# Interface edits in a minibinder against a bacterial F5/8 type C domain-containing protein

The target was a bacterial F5/8 type C domain-containing protein.

Target sequence: MKRDLRSNVDVAQTLAPAARVNGTANGVTVDLQGYESAMFAFEAGAWTDGSHTPSIQHSDDGTTFVAAAAPDIQGAFAPVTSGTGQNAVQRVGYVGSKRYVRGSVLTSGATTGLVQSMAVVRSRARVSPLP

Starting binder sequence: SLNENEYHQVAAEAMLKKIEKVKKEYGGKIKEEDAKKALEEFVKELKKKLEENGLEDKEMKERIIAPHGKVFKNWLKKLIAAQ

The two are predicted to dock like this:
Amino acid sequence: MKRDLRSNVDVAQTLAPAARVNGTANGVTVDLQGYESAMFAFEAGAWTDGSHTPSIQHSDDGTTFVAAAAPDIQGAFAPVTSGTGQNAVQRVGYVGSKRYVRGSVLTSGATTGLVQSMAVVRSRARVSPLP
Amino acid sequence: SLNENEYHQVAAEAMLKKIEKVKKEYGGKIKEEDAKKALEEFVKELKKKLEENGLEDKEMKERIIAPHGKVFKNWLKKLIAAQ
């Protein structure tokens, strides 16, 4: 049995890398069946303008999504509204019980926007034995 | 207390609605005097929207309104410059 990260962790893209402008970008559905834990990684690249607010959505059926409420979320995404948040990665855990998740980013006031992506890190097993 | 992310969602939605109103009212061209008025209206409308949603913590409102005002102001400047 392998204990390395590569063997026990999967990374699935929910929002492909792109500069995003006004509107809501909803990510690709990620199925958590068979995984015990999940974490969202939001990567911000270059910021030019706009307010960009990432969030987590979840669903029982994979088609009807609602925003994950605070009890189902570990941590918080900080919106990117200036160059302060650019070129950084933010991590927010999902601790809810729904099978399907996706990322979502609400953008306003953007002519060029923020280069961004979002991935879901999924683990099949709890943390390996202590070091 | 209230989730800071909810304040940001309300602010972003208010800005999108305001951008649509500006585009419709001015046809994608705006003068500095009207842009100043639009910014003042946006700040007022955002404060009202936060209160309507029960998002009334004074420190949180200040942390939300200022950055979104700056983003909207920058958007107006770019709209003027494109003319």
């Amino acid at each position: 049995m392998k204990r390395d990260l590569r063997s026990n962790v999967d990374v699935a893209q929910t929002l492909a890398p792109a500069a995003r402008v006004n509107g809501t970008a909803n990510g690709v559905t990620v199925d958590l069946q068979g995984y015990e834990s999940a974490m969202f990684a939001f990567e911000a690249g270059a910021w030019t303008d706009g307010s960009h607010t990432p969030s987590i959505q979840h669903s029982d059926d994979g088609t009807t999504f609602v925003a994950a409420a605070a009890p189902d979320i570990q941590g918080a995404f900080a919106p990117v509204t200036s160059g302060t948040g650019q070129n950084a990665v933010q991590r927010v855990g999902y601790v809810g019980s729904k099978r399907y998740v996706r990322g979502s980013v609400l953008t306003s006031g953007a002519t060029t926007g923020l280069v961004q992506s979002m991935a879901v890190v999924r683990s099949r097993a709890r943390v390996s034995p202590l070091p | 207390s209230l989730n800071e992310n909810e304040y940001h969602q309300v602010a972003a939605e208010a800005m999108l609605k305001k951008i649509e109103k500006v585009k419709k009212e001015y046809g994608g061209k705006i003068k500095e005097e009207d842009a100043k008025k639009a910014l003042e209206e946006f700040v007022k409308e955002l404060k009202k929207k936060l209160e309507e949603n029960g998002l009334e913590d004074k420190e949180m409102k200040e942390r939300i309104i200022a950055p979104h005002g700056k983003v909207f102001k920058n958007w107006l400047k770019k709209l003027i410059a494109a003319q």

Nothing here was measured; every structure and every effect on binding is a prediction.

## 1. Positions 12, 71 and 78

The first step changed the binder's A to R at position 12, V to N at position 71 and K to S at position 78. The variant was predicted to bind far more weakly than the starting design, which remained the reference, the best design so far. A12 had rested on target L106, V71 had covered target G50, S51, T81 and G109, and K78 had formed a salt bridge with target D49. The variant could not be placed reliably, and no single edit could be blamed.

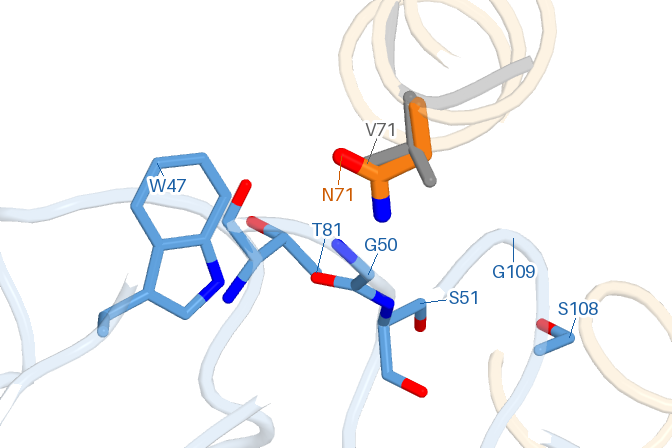
V to N at position 71, overlaid on the reference pose, with the old side chain gray, the new one orange and target residues, including G50, S51, T81 and G109, blue. Each close-up shows one of several predicted models, with close polar atoms joined by dashes; the text counts only contacts that most of the models share.

## 2. Position 9

Changing Q to L at position 9 weakened predicted binding, and the edit was dropped. In helix 1, the glutamine had lain against target T53; leucine kept that contact and added target S55. Both partners carry hydroxyl groups, so this patch may prefer a polar neighbour to a pure hydrocarbon.

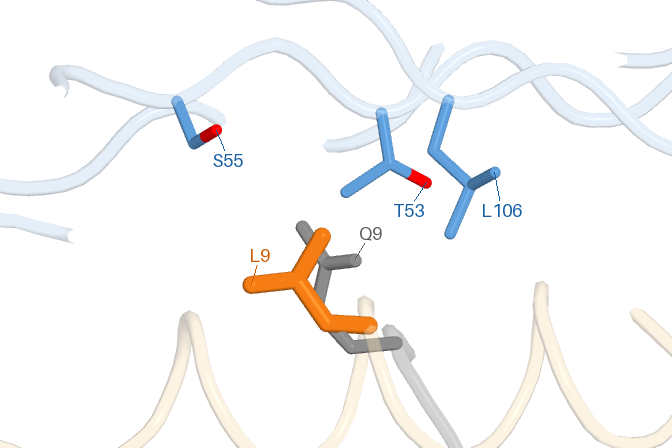
Q to L at position 9, with target T53, S55 and L106.

## 3. Positions 9, 16 and 19

This step combined Q to R at position 9, L to I at position 16 and I to V at position 19. Predicted binding was much weaker, and none was kept. Q9 had met target T53, L16 had packed against target N22 and S108, and I19 had grazed target N22 and G109. Reshaping this face of helix 1 may have spoiled its fit, but no dependable pose emerged to show how.

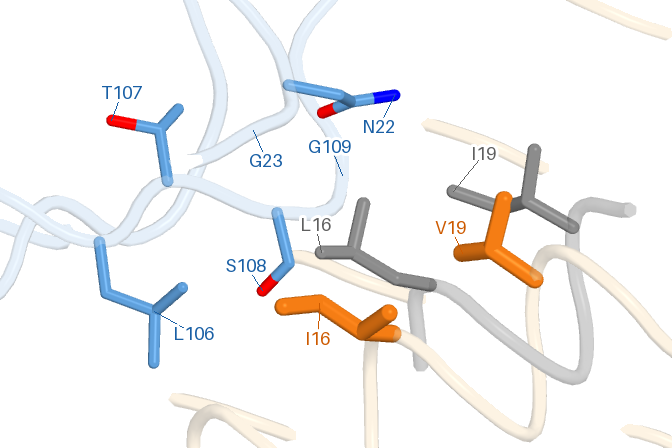
L to I at position 16 and I to V at position 19, with target N22, S108 and G109.

## 4. Positions 5, 15 and 16

With N to D at position 5, M to S at position 15 and L to F at position 16, the binder was predicted to bind far more weakly, so the reference stood. N5 had only brushed target T53, P54 and F77, whereas M15 and L16 both leaned on target S108. Serine may have been too short and phenylalanine too bulky, although the variant's placement was too uncertain to tell.

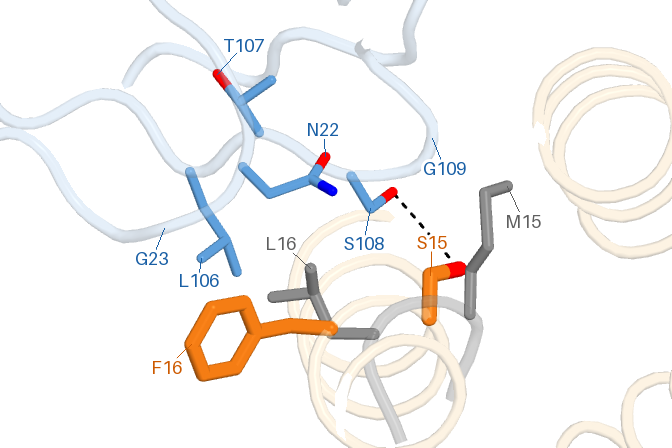
L to F at position 16 and M to S at position 15, with target N22, L106 and S108.

## 5. Position 19

The edit of I to Q at position 19 gave a design predicted to bind more tightly, which became the reference. Where isoleucine had scarcely reached target N22 and G109, glutamine made a hydrogen bond to the G109 backbone. Glycine leaves its backbone accessible, and a longer side chain ending in an amide probably took advantage of that.

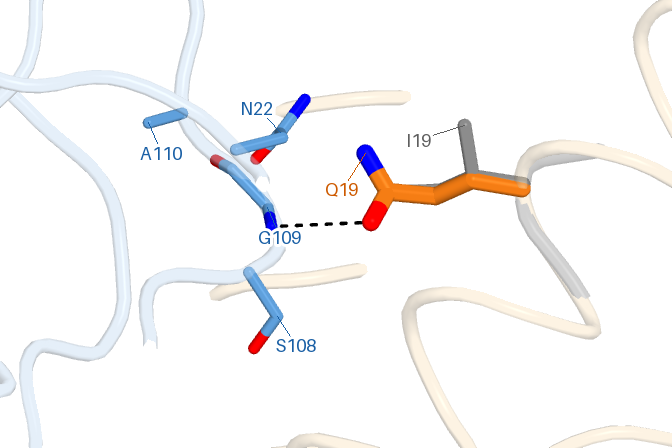
I to Q at position 19, with target N22 and G109.

## 6. Position 8

After H to Y at position 8, the binder was predicted to bind more weakly, and histidine stayed. H8 had rested on target P79, while tyrosine spread across target F77, A78 and P79. Binder E4 and N5 gained contact with target A76, and binder P67 with target T81, but Q9 left target T53. The larger ring may have shifted helix 1 unfavorably despite the added contacts.

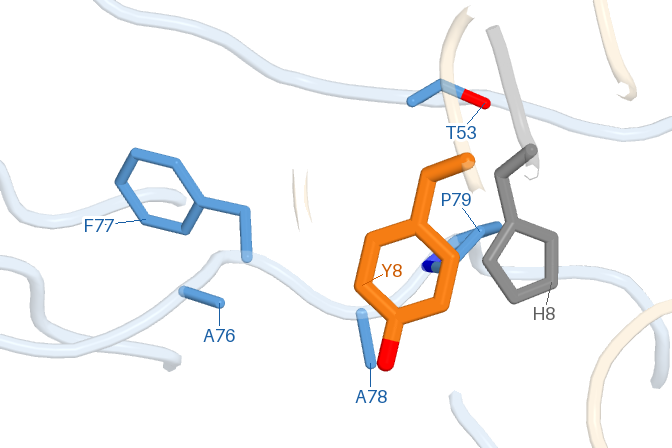
H to Y at position 8, with target F77, A78 and P79.

## 7. Position 12

Editing A to L at position 12 made predicted binding far weaker, and the variant was set aside. Alanine had contacted target L106; leucine also pressed on target S51, T107 and S108. Binder K78 gained target T111, while Q9 again lost target T53. Position 12 probably lay too close to the target to accommodate a large side chain.

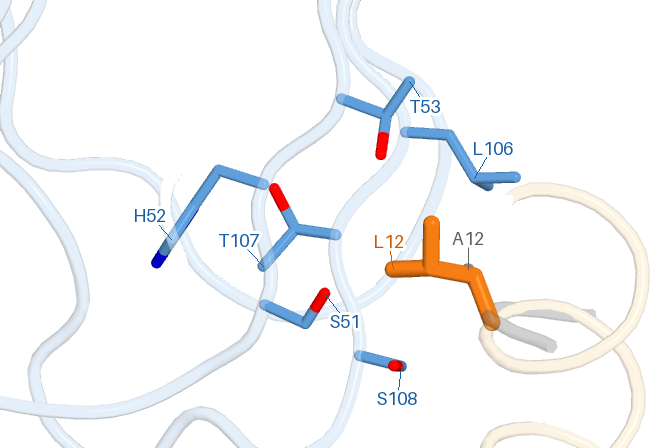
A to L at position 12, with target S51, L106, T107 and S108.

## 8. Positions 15, 71 and 78

Here M to H at position 15 accompanied V to A at position 71 and K to S at position 78. The result was predicted to bind much more weakly and was discarded. The edits altered the side chain against target S108, shortened the one over target G50, T81 and G109, and removed the charge paired with target D49. Any of these could have mattered, and the variant had no trustworthy pose.

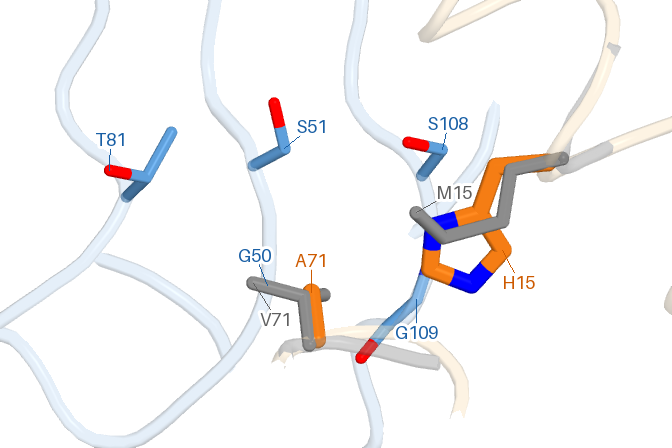
V to A at position 71 and M to H at position 15, overlaid on the reference pose, with target G50, T81, S108 and G109.

## 9. Position 12

A variant carrying A to G at position 12 was predicted to bind more tightly and replaced the reference. Alanine's packing on target L106 gave way to marginal contact with target L106 and S108, so the local contacts did not explain the gain. Since leucine, and arginine in combination, had fared badly here, removing the side chain plausibly let helix 1 settle more comfortably against the target.

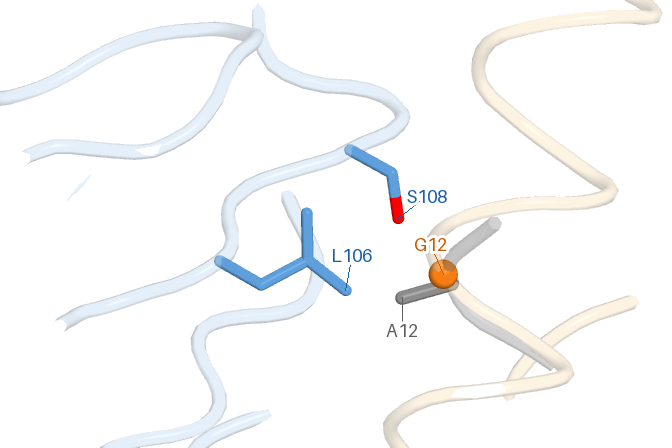
A to G at position 12, with target L106 and S108.

## 10. Positions 5, 8 and 67

This step joined N to Q at position 5, H to Y at position 8 and P to I at position 67. Predicted binding tightened, and all three entered the reference.

Q5 kept asparagine's hydrogen bond to the backbone of target P54 and added packing on target T53. Y8 lay on target P79 and T81, where histidine had by now contacted target T53 and P79. In helix 3, I67 packed against target T81, which proline had only skimmed. Binder Q9 also gained a hydrogen bond to the target T53 backbone. Tyrosine alone had been unfavorable in step 6, so either its new surroundings suited it or the other edits outweighed its cost.

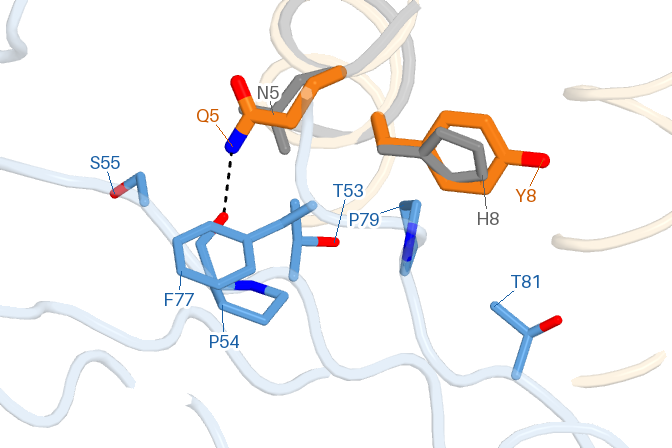
N to Q at position 5 and H to Y at position 8, with target T53, P54, P79 and T81.

## 11. Position 13

Changing E to P at position 13 left predicted binding about the same, and the reference was retained. Proline sat against target L106, which glutamate had hardly reached. Binder Y8 gained target T53, while Q9 lost its hydrogen bond and its packing on target T53 and L106. The gains may have offset the losses.

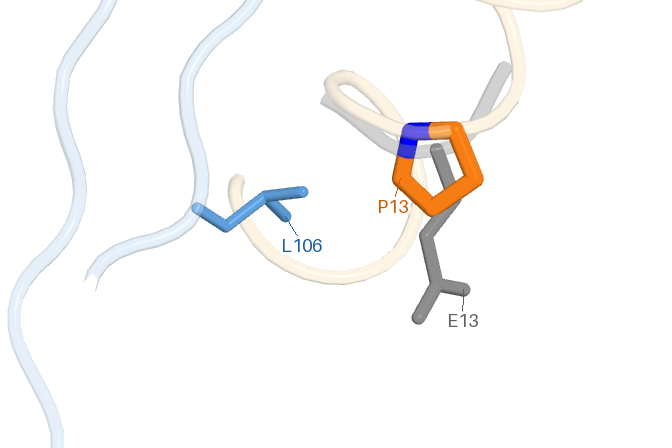
E to P at position 13, with target L106.

## 12. Position 67

With I to N at position 67, the design was predicted to bind about as tightly as the reference, which kept isoleucine. Contact with target T81 became faint, and binder Y8 picked up target T53. Hydrophobic packing from position 67 therefore seemed dispensable.

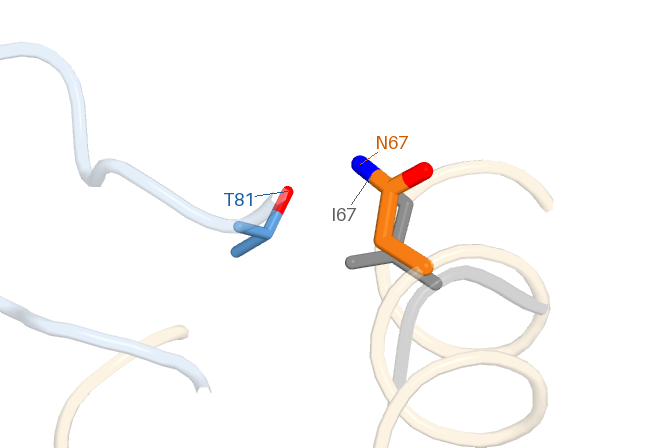
I to N at position 67, with target T81.

## 13. Position 15

The edit of M to R at position 15 produced far weaker predicted binding and was rejected. Methionine had lain against target S108, and the arginine variant could not be positioned with confidence. A long, charged side chain is costly to bury, which may explain why it could not replace a flexible, nonpolar one.

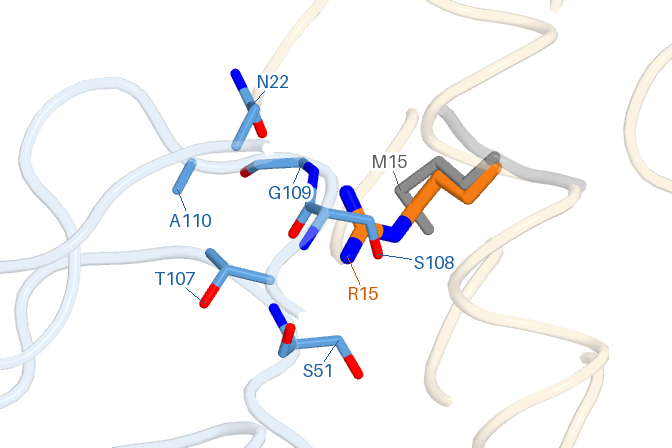
M to R at position 15, overlaid on the reference pose, with target S51, S108 and G109.

## 14. Position 9

Editing Q to T at position 9 made little difference to predicted binding, so glutamine remained. Threonine kept contact with target L106 but neither bonded to nor packed against target T53, and binder Q5 also lost its packing there. Given leucine's result in step 2, polarity may have mattered more than this particular hydrogen bond.

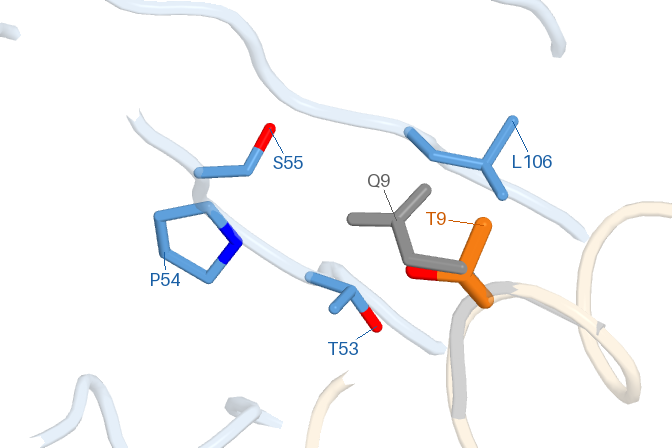
Q to T at position 9, with target T53 and L106.

## 15. Position 13

After E to D at position 13, predicted binding was essentially unchanged, and the edit was not adopted. Both acidic side chains merely grazed target L106, so shortening the residue probably had little to disturb.

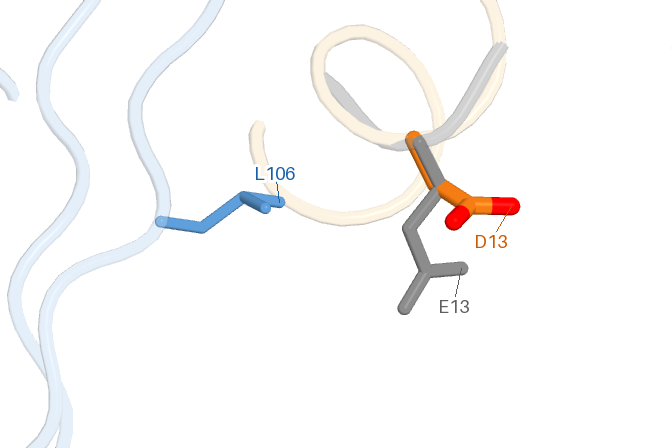
E to D at position 13, with target L106.

## 16. Position 75

A design with W to Y at position 75 was predicted to bind about equally well and did not displace the reference. Both rings lay on target G109 from helix 3. Either flat aromatic face could apparently cover this glycine.

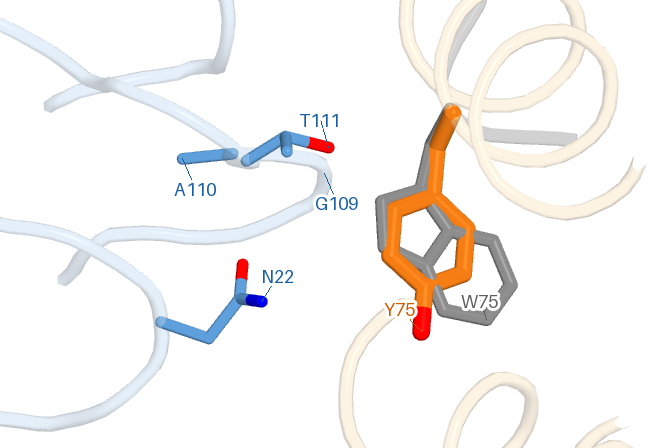
W to Y at position 75, with target N22, G109, A110 and T111.

## 17. Position 78

Changing K to H at position 78 had no clear effect on predicted binding, and lysine was kept. Histidine preserved the packing on target T111 but lost the salt bridge to target D49. That ion pair may have contributed little, as is common where water competes for the charges.

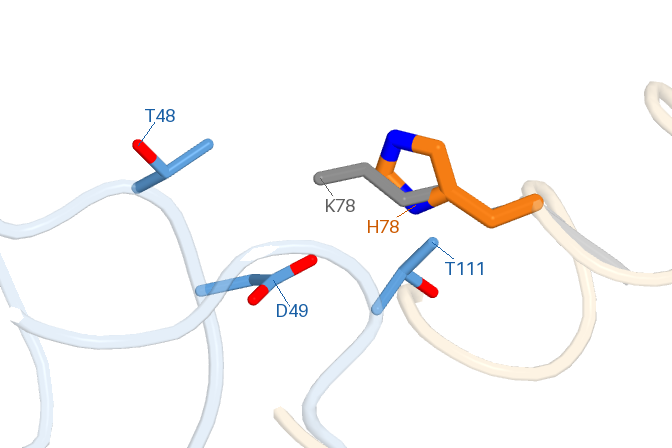
K to H at position 78, with target D49 and T111.

## 18. Position 3

With N to W at position 3, predicted binding stayed roughly level and the reference stood. Asparagine, in a binder loop, had brushed target A70, whereas tryptophan found no lasting contact. The position seemed too peripheral for a large ring to help.

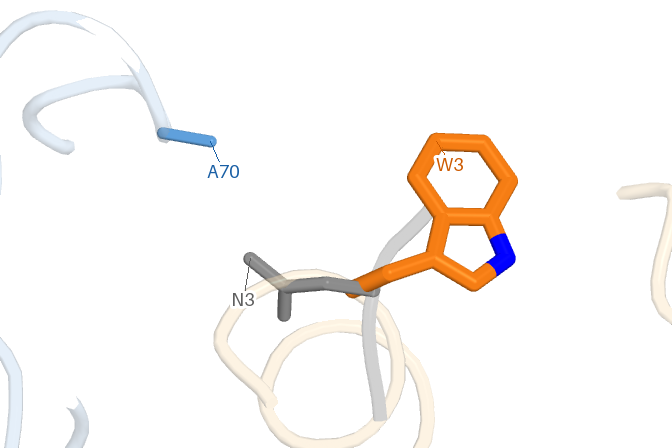
N to W at position 3, with target A70.

## 19. Position 74

The variant with N to G at position 74 was predicted to bind much like the reference and was not carried forward. Glycine gave up only a glancing contact between helix 3 and target D49, which had presumably added little.

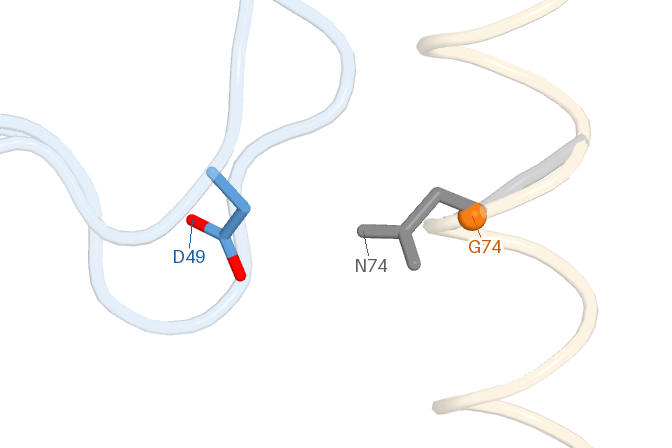
N to G at position 74, with target D49.

## The resulting design and what the target favored

The best design came from step 10 and differed from the start by Q5, Y8, G12, Q19 and I67. It was predicted to bind far more tightly than the starting design, through a confidently modelled interface.

Final binder sequence: SLNEQEYYQVAGEAMLKKQEKVKKEYGGKIKEEDAKKALEEFVKELKKKLEENGLEDKEMKERIIAIHGKVFKNWLKKLIAAQ

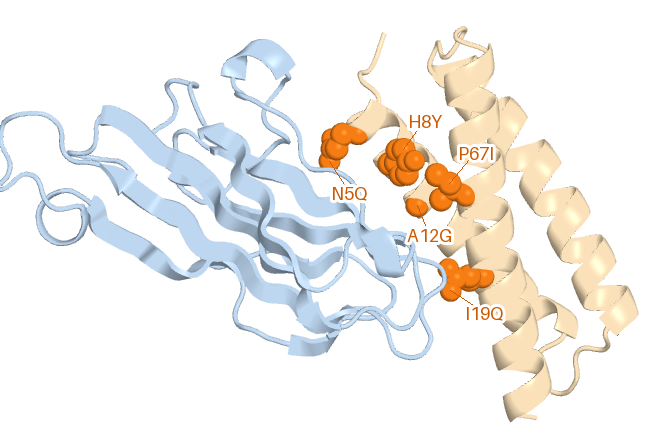
The final complex, with the target pale blue, the binder pale orange and side chains that differ from the start as orange spheres.

The predictions favored two binder helices lying over target S51 to P54, L106 to G109 and the neighbouring loops. In helix 1, the clearest preferences were glycine at position 12 and glutamine at position 19, whose amide bonded to target N22 and the G109 backbone in the final model. Nonpolar M15 and L16 covered target S108, although L16 was never edited alone. Polar Q5 and Q9 reached the target backbone at P54 and T53, with threonine tolerated at position 9. Y8, over target P79, was favored only as part of a combination.

In helix 3, H68 formed a hydrogen bond to target S51 and V71 fitted against target G50, S51 and G109, but neither contribution was isolated. Either tryptophan or tyrosine served at binder position 75, and positions 3, 13, 67, 74 and 78 tolerated the single edits tried. The predictions argued against bulk at position 12, arginine at position 15 and leucine at position 9, and against assuming that extra contacts improve the fit.